# Editing a nanobody against HisH

The target is HisH, the glutamine-hydrolysing subunit of imidazole glycerol phosphate synthase, from a bacterium of the Terrabacteria group.

Target sequence: MIAVVDYGAGNLASVANALDRIGAPVEVTHDPEVIRTAQGVVVPGVGAAADTMKHLTSLQLTDVVRAVIASQTPYLGICMGMQVLLSRSYEGGEHPCLDVIPGSVKRLPSGQPIPHMGWNQVHQNGKHPLFAGIPDGTDFYFVHSYYADPEDREWIGSETDYGVRFTSAVCNGTVMGTQFHPEKSGHWGLKLLENFVAIVHEGLDQRTVAVDARHSRD

The binder is a nanobody of 125 residues, with this starting sequence: QVQLVESGGGVVQTGDSLMLSCTVSGHDFSGSIMGWFRQTPRKQREFVAAIFGVAGTAIYGNSVKGRFTVSRDNAKNMVYLRMNSLKPEDTAVYFCAVLNLKNRNRSYREAVDYWGQGTQVTVSS

Predicted complex (target, then binder):
Amino acid sequence: MIAVVDYGAGNLASVANALDRIGAPVEVTHDPEVIRTAQGVVVPGVGAAADTMKHLTSLQLTDVVRAVIASQTPYLGICMGMQVLLSRSYEGGEHPCLDVIPGSVKRLPSGQPIPHMGWNQVHQNGKHPLFAGIPDGTDFYFVHSYYADPEDREWIGSETDYGVRFTSAVCNGTVMGTQFHPEKSGHWGLKLLENFVAIVHEGLDQRTVAVDARHSRD
Amino acid sequence: QVQLVESGGGVVQTGDSLMLSCTVSGHDFSGSIMGWFRQTPRKQREFVAAIFGVAGTAIYGNSVKGRFTVSRDNAKNMVYLRMNSLKPEDTAVYFCAVLNLKNRNRSYREAVDYWGQGTQVTVSS
């Protein structure tokens, strides 16, 4: 079971539909207990990280999301769902975020149209399973005015050029996030989502063995 | 009505390779997740591999990872299992299956909507 966190994000339906199309076991929910016990968690989002943080806080979900990440449950943040992983965002003022990834969210530099809107190349950093079978430099769809700037390069799963070379994905173990929208990126977006579901199933094998070896297993 | 027909089973020696095929009819194959399972006497069916319909992502059980490869041909409504470096412990009846992972908190075996008839693979030492 993969929980898609429902805090009213504008791309919620698109994310849920893409996961449904690839056959993923999805529940769209804002129930903290369903999210806490999920086998994988997806946080969608558009707009500003501060608004996402406000909605998560009002639904009492910030601690649940931190707990999911701390327990090594696979997490995929899409757009704002990635940005809220950082310490803070400067969009609309200085706003604290989940502080999973030391660093900040900053405005794209002037000199090119903002928002960055359209297809652009994603240059992978390392060999994280989220990108398994995806060619380096593959185009994905972007729409954003701010970008994540992690302090530690270990978190950088991919980079993209748009006036600055910015972090387009974060990947570290079971914590994953994309600035681009895999739900709107065609075949390669769906491949990335399939890779996430595959990571969830691999994690299930490891966690289930640790909790109860007496029950039937796949 | 949905039918899954496996073929390619047989008797081989340790270290040999073998390819199983499954033809699927009566079902929307191109979007479906397909799987392979195997069963020895007095045991429940063991998950071997699965393959997604849309972008062809594969998942493997730990006992076969690195030795077996699952693939599909959506134009022919076929799914394949290439088994390399076969061992006597790979001896089993192998089943093709249509998976539905949309059921909450189910094992791979419980996620099966349709089973094939099975094909015997015997690996002699």

Residues are numbered sequentially along each chain, not by an antibody scheme. The site spans a helix end and loop around target Asp20 to Gly23, and a helix carrying target Lys191, Glu194, Val197 and His201. In the binder's CDR2, Phe52 and Val54 supply nonpolar packing, while Ala55, Gly56 and Thr57 hydrogen-bond to target Glu194. CDR3 reaches target Met1, Asp20, Gly23, Glu27 and His201.

All structures and changes in binding described here are computed, and none is confirmed by measurement. Each trial edits the baseline, meaning the best design so far, and is compared with it.

1. Binder Arg104 to His is predicted to outperform the starting baseline. In CDR3, the arginine lies against target Met1 and forms a salt bridge with Glu27. Histidine gives up the bridge, keeps Met1 and adds target Pro25. A compact ring may suit this nonpolar patch better than a long, flexible, charged chain. The edit is carried forward.

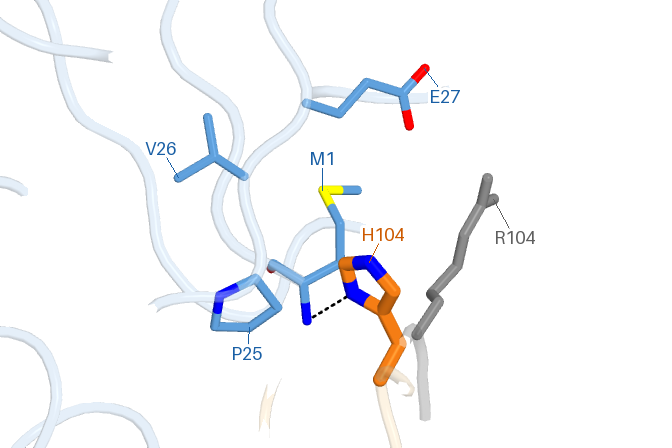
Binder Arg104 to His near target Met1, Pro25 and Glu27, with the old side chain gray, the new one orange and target residues blue. The close-ups each come from a single predicted structure, whose polar contacts are dashed; some don't hold up in repeat predictions, and the text doesn't count them.

2. If binder Phe52 is changed to Leu, the nanobody is expected to bind far worse. The CDR2 phenylalanine rests on target Glu194 and Val197, whereas the leucine variant cannot be placed reliably on the target. Leucine is also hydrophobic, so the ring's size and flat shape probably matter. Phe52 stays.

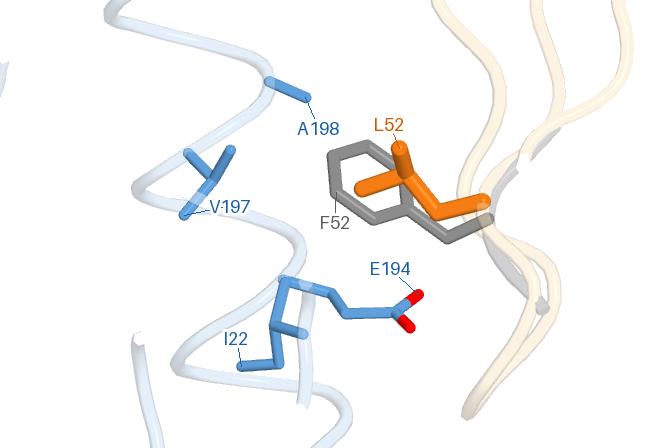
Binder Phe52 to Leu, with target Ile22, Glu194, Val197 and Ala198.

3. For binder Leu101 to Tyr, the prediction is a setback. Either CDR3 side chain meets target Pro25 and His201. Elsewhere, binder Ile33 and Ile59 gain packing, but hydrogen bonds disappear between binder Gly56 and target Glu194, and between binder Lys102 and the backbone of target Asp20. Accommodating tyrosine may disturb the surrounding fit. The baseline keeps Leu101.

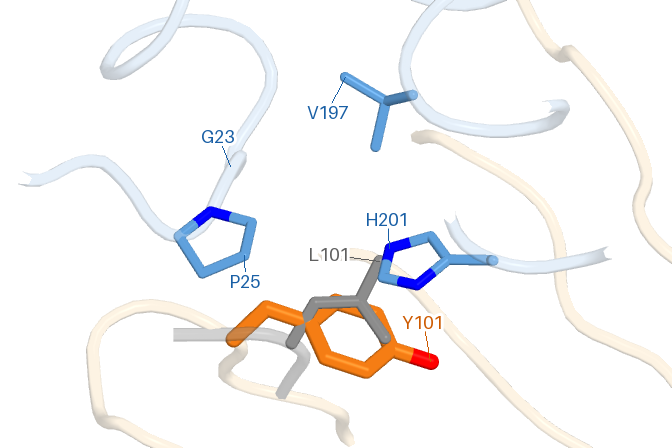
Binder Leu101 to Tyr, with target Gly23, Pro25, Val197 and His201.

4. With His104 to Arg and Tyr108 to Arg, the binder is predicted to grip the target far worse. In the baseline, His104 touches target Met1 and Pro25, and Tyr108, also in CDR3, leans on target His201. The variant has no dependable binding arrangement, so there are no new contacts to interpret, and the loss cannot be divided between the edits. Neither is kept.

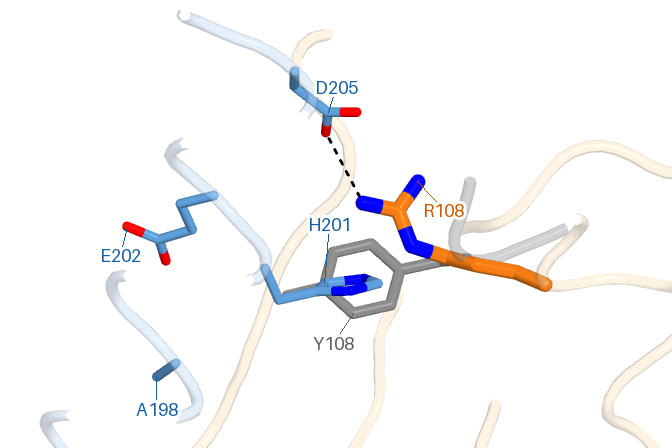
Binder Tyr108 to Arg, with target Ala198, His201, Glu202 and Asp205.

5. Binder Tyr108 to Glu roughly matches the baseline in predicted binding. Glutamate loses the contact with target His201 and brings its negative charge close to target Asp205. Meanwhile, binder Ile33 gains contact with target Gly23, and binder Ile59 with His201, which may offset the unfavorable local chemistry. Tyr108 stays.

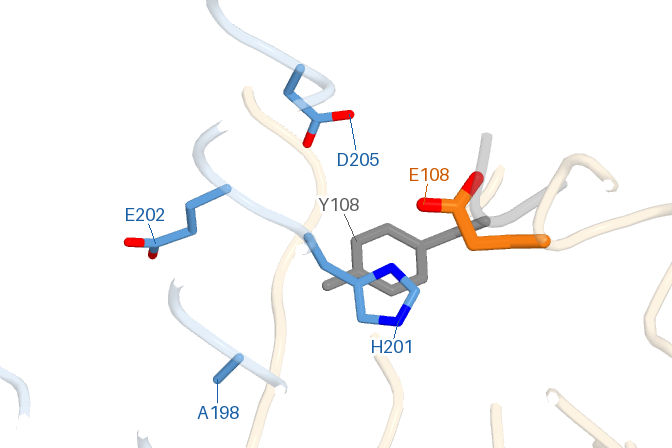
Binder Tyr108 to Glu, with target His201, Glu202 and Asp205.

6. If binder Leu101 is changed to Gln, binding is expected to be much weaker. Leucine sits against the rings of target Pro25 and His201, and with glutamine no trustworthy placement emerges. A polar amide is plausibly a poor substitute here, since it must shed water to pack against those rings. The edit is dropped.

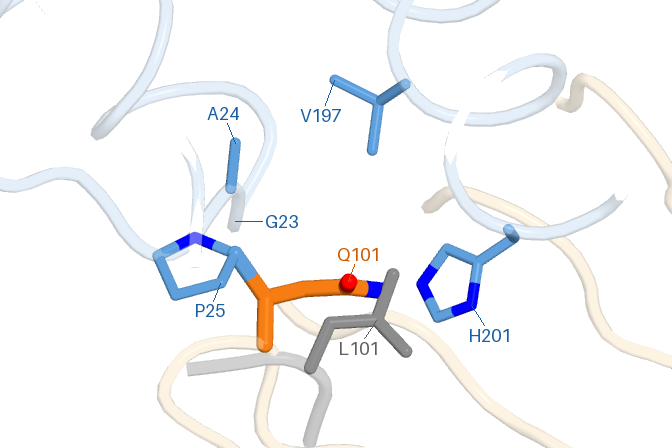
Binder Leu101 to Gln, with target Gly23, Pro25, Val197 and His201.

7. For binder Tyr108 to Phe, the computed result is an improvement. The ring keeps its contact with target His201 and now also lies against Asp205. Only a hydroxyl is removed, which may let the ring settle more closely without the cost of partly burying a polar group. Phe108 joins His104 in the baseline.

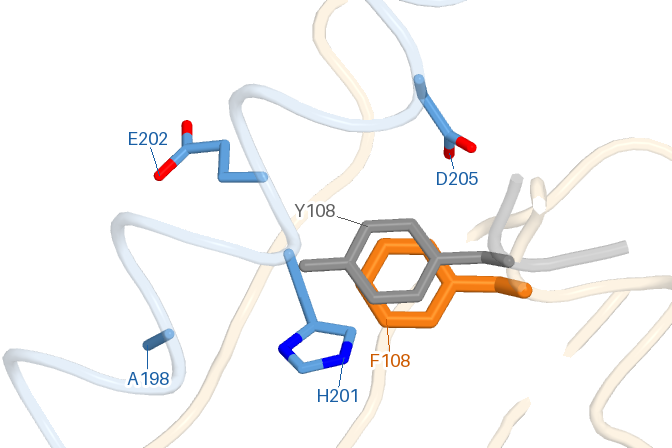
Binder Tyr108 to Phe, with target Ala198, His201, Glu202 and Asp205.

8. With Phe108 to Ser, the binder's modelled grip is far worse. Serine loses target His201 and only grazes Asp205. The binder also shifts, and its Thr57 loses a hydrogen bond that the baseline makes to target Asn195. Since glutamate was tolerated in place of tyrosine, serine's short reach may matter more than its lack of a ring. Phe108 stays.

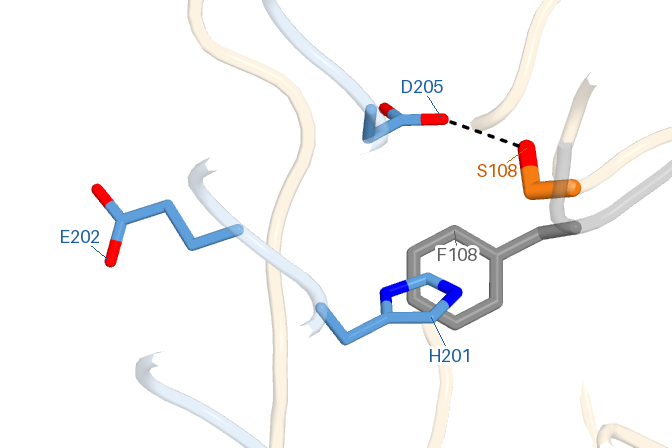
Binder Phe108 to Ser, with target His201, Glu202 and Asp205.

9. Binder Lys102 to Ser is predicted to underperform the baseline. This CDR3 lysine forms a salt bridge with target Asp20, hydrogen-bonds to its backbone and lies over Gly23. Serine merely brushes target Pro25, and the bond from binder Thr57 to target Asn195 is lost. New backbone hydrogen bonds, from binder Asn105 to target Gln39 and binder Phe108 to target Asp205, apparently do not compensate. Lys102 is retained.

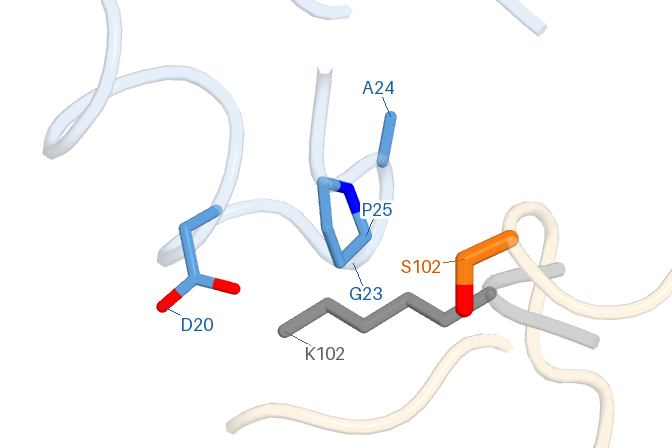
Binder Lys102 to Ser, with target Asp20, Gly23 and Pro25.

10. If binder Val54 is changed to Arg, the nanobody is expected to bind worse. Valine, in CDR2, fits against target Ile22 and Leu190. Arginine keeps Ile22 and hydrogen-bonds to the backbone of target Arg21, but sits near that residue's positive charge. Contact with Leu190 passes to binder Ala55, and binder Thr57 loses target Asn195. Charge repulsion and a poorer nonpolar fit probably outweigh the new bond. Val54 stays.

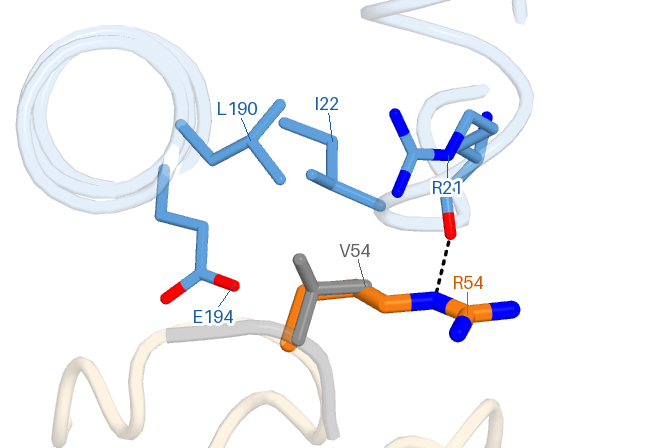
Binder Val54 to Arg, with target Arg21, Ile22, Leu190 and Glu194.

11. For binder His104 to Arg, the prediction is a setback. The reversion restores the salt bridge to target Glu27 but loses histidine's packing against Met1. This agrees with the first trial, now with Phe108 present. An exposed salt bridge often adds little because water already stabilizes both charges, and that may apply here. His104 stays.

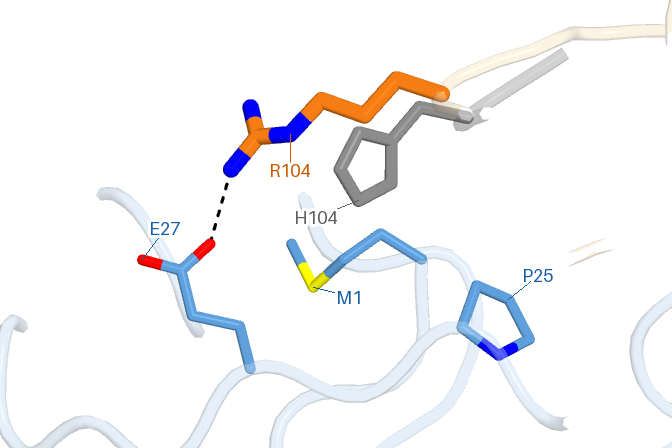
Binder His104 to Arg, with target Met1, Pro25 and Glu27.

12. With Leu101 to Tyr, now alongside Phe108, the binder is predicted to hold the target far less well. Tyrosine again preserves contact with target Pro25 and His201, and again the losses lie elsewhere: binder Thr57 no longer bonds to target Asn195, and binder Lys102 leaves target Gly23. These modest changes do not fully explain so large a drop. The edit is discarded.

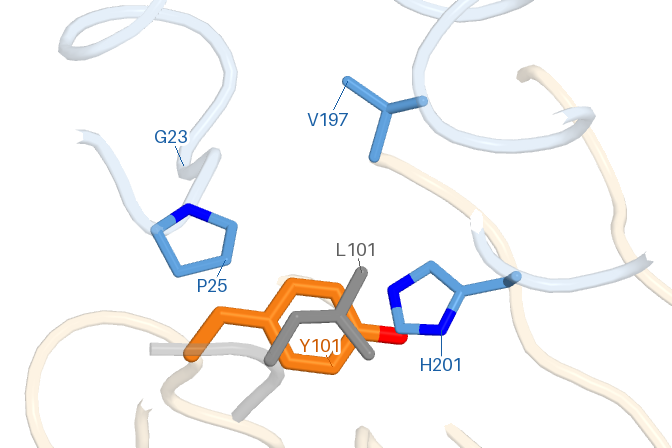
Binder Leu101 to Tyr, beside target Gly23, Pro25, Val197 and His201.

13. Binder Lys102 to Asn falls short of the baseline in computed binding. Asparagine rests on target Pro25 but gives up lysine's contacts with Asp20 and Gly23, and binder Thr57 again loses target Asn195. Together with the serine result, this suggests that polarity alone is insufficient, and that engaging Asp20 takes length and positive charge. Lys102 stays.

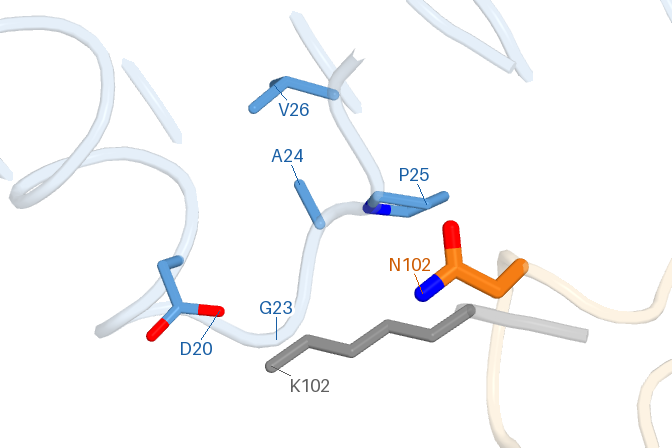
Binder Lys102 to Asn, with target Asp20, Gly23 and Pro25.

14. If binder Phe52 to His and Thr57 to Gln are made together, binding is expected to be far worse. In the baseline, Phe52 covers target Glu194 and Val197, while Thr57 hydrogen-bonds to target Lys191, Glu194 and Asn195. The variant's position on the target is uncertain. A more polar ring or a longer side chain could each upset this close CDR2 fit, but their effects are not separated. Both edits are dropped.

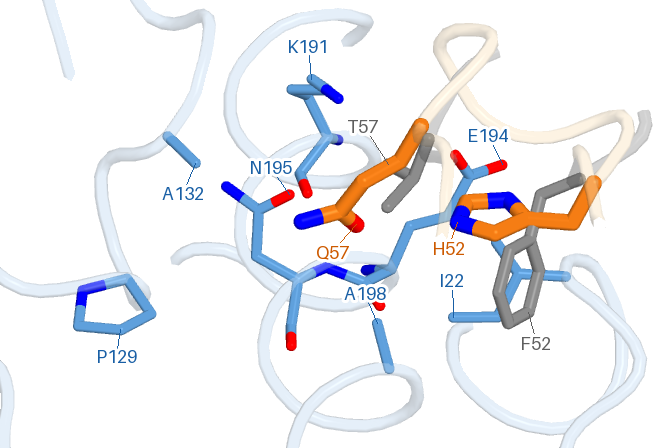
Binder Phe52 to His and Thr57 to Gln, with the variant laid onto the earlier design's pose near target Ile22, Lys191, Glu194 and Asn195.

15. For binder Phe52 to Leu with Gly53 to Arg, the prediction is a large setback. The nanobody adopts a different pose. Residue 52 leaves target Glu194 and Val197 for Trp119, and residue 53, which scarcely reached Glu194 as glycine, now meets target Gln121 and forms a salt bridge with Asp139. These contacts seem a poor exchange for the original ones. The baseline is unchanged.

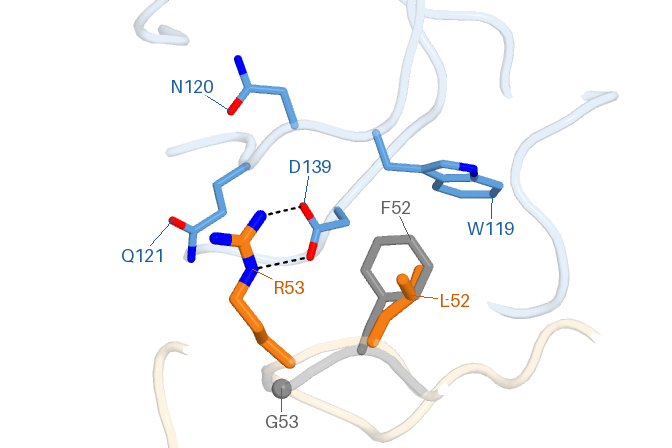
Binder Phe52 to Leu and Gly53 to Arg, with the old binder laid onto the new pose near target Trp119, Gln121 and Asp139.

16. With Leu101 to Trp and Arg106 to Phe, the binder is predicted to grip the target better. Tryptophan retains target Pro25 and His201. At CDR3 position 106, a backbone hydrogen bond to target Thr208 gives way to packing against Pro25, Val197, Val200, His201 and Leu204. The pose shifts: binder Ile59 gains target His201, and binder Asn105 touches target Met1 and bonds to its backbone, while binder Thr57 loses target Asn195. Covering a largely hydrophobic patch with Phe106 is a plausible source of the gain, but neither edit is tested alone. Both are carried forward.

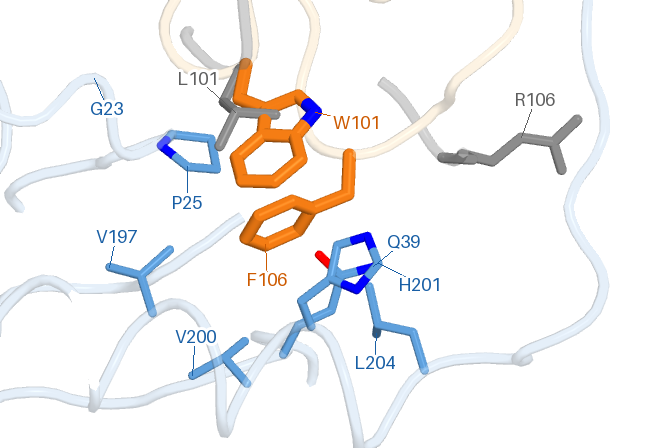
Binder Leu101 to Trp and Arg106 to Phe, with the old binder laid onto the new pose near target Pro25, Val197, Val200, His201 and Leu204.

17. Binder Phe52 to Arg is predicted to fall far below the baseline. The phenylalanine now contacts target Ile22 as well as Glu194 and Val197, and the arginine variant yields no reliable complex. Although arginine could in principle pair with Glu194, this spot appears to need a nonpolar ring, consistent with the other edits here. Phe52 stays.

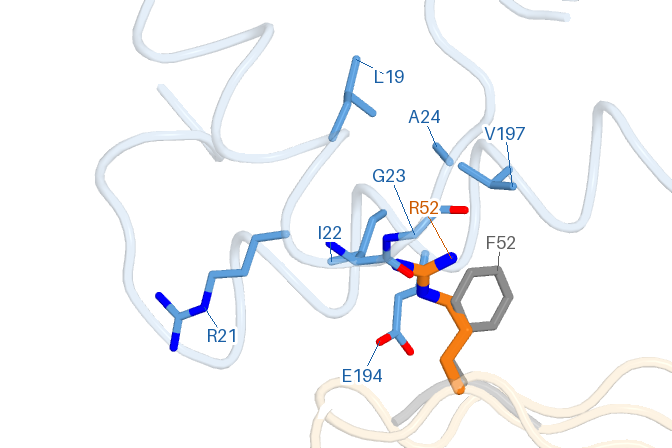
Binder Phe52 to Arg, with the variant laid onto the earlier design's pose near target Ile22, Glu194 and Val197.

The best design overall comes from trial 16 and carries Leu101 to Trp, Arg104 to His, Arg106 to Phe and Tyr108 to Phe. It is predicted to bind far better than the start. Its interface is modelled with confidence and also includes a salt bridge from binder framework Lys65 to target Glu202.

Final sequence: QVQLVESGGGVVQTGDSLMLSCTVSGHDFSGSIMGWFRQTPRKQREFVAAIFGVAGTAIYGNSVKGRFTVSRDNAKNMVYLRMNSLKPEDTAVYFCAVLNWKNHNFSFREAVDYWGQGTQVTVSS

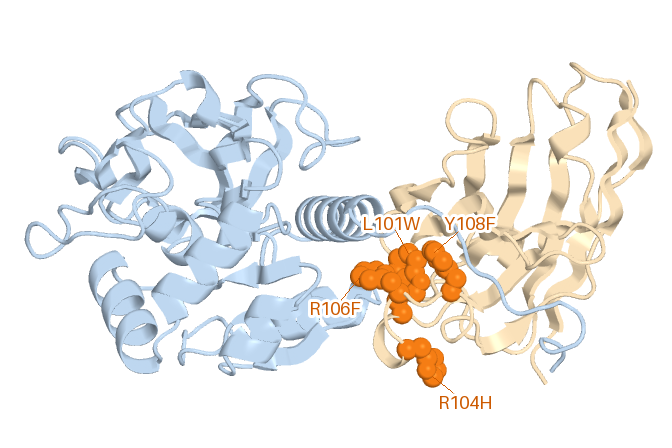
The whole final complex, with the target pale blue, the binder pale orange and side chains that differ from the start as orange spheres.

Against this target, the predictions favor keeping the binder's CDR2 intact. That means phenylalanine at 52 against target Ile22, Glu194 and Val197, a compact nonpolar residue at 54 beside target Ile22 and Leu190, and hydrogen bonds from binder residues 55 to 57 to target Glu194. The bond from binder Thr57 to target Asn195 appears dispensable: many poorer variants lose it, but so does the best design.

In CDR3, the predictions favor lysine at 102 to pair with target Asp20, and phenylalanine at 108 against target His201. Binder Trp101 and Phe106 are favored as a pair, covering the surface between target Pro25 and the helix bearing Val197 and His201. Histidine is preferred to arginine at 104, although it makes no notable contact in the final model.

The edits to avoid on the binder are replacement of Phe52, arginine at 54, tyrosine or glutamine at 101, short neutral residues at 102 and serine at 108. Overall, the predictions favor well-fitted nonpolar rings around the existing polar contacts to target Asp20 and Glu194, and none of the edits that introduce a charge improves computed binding.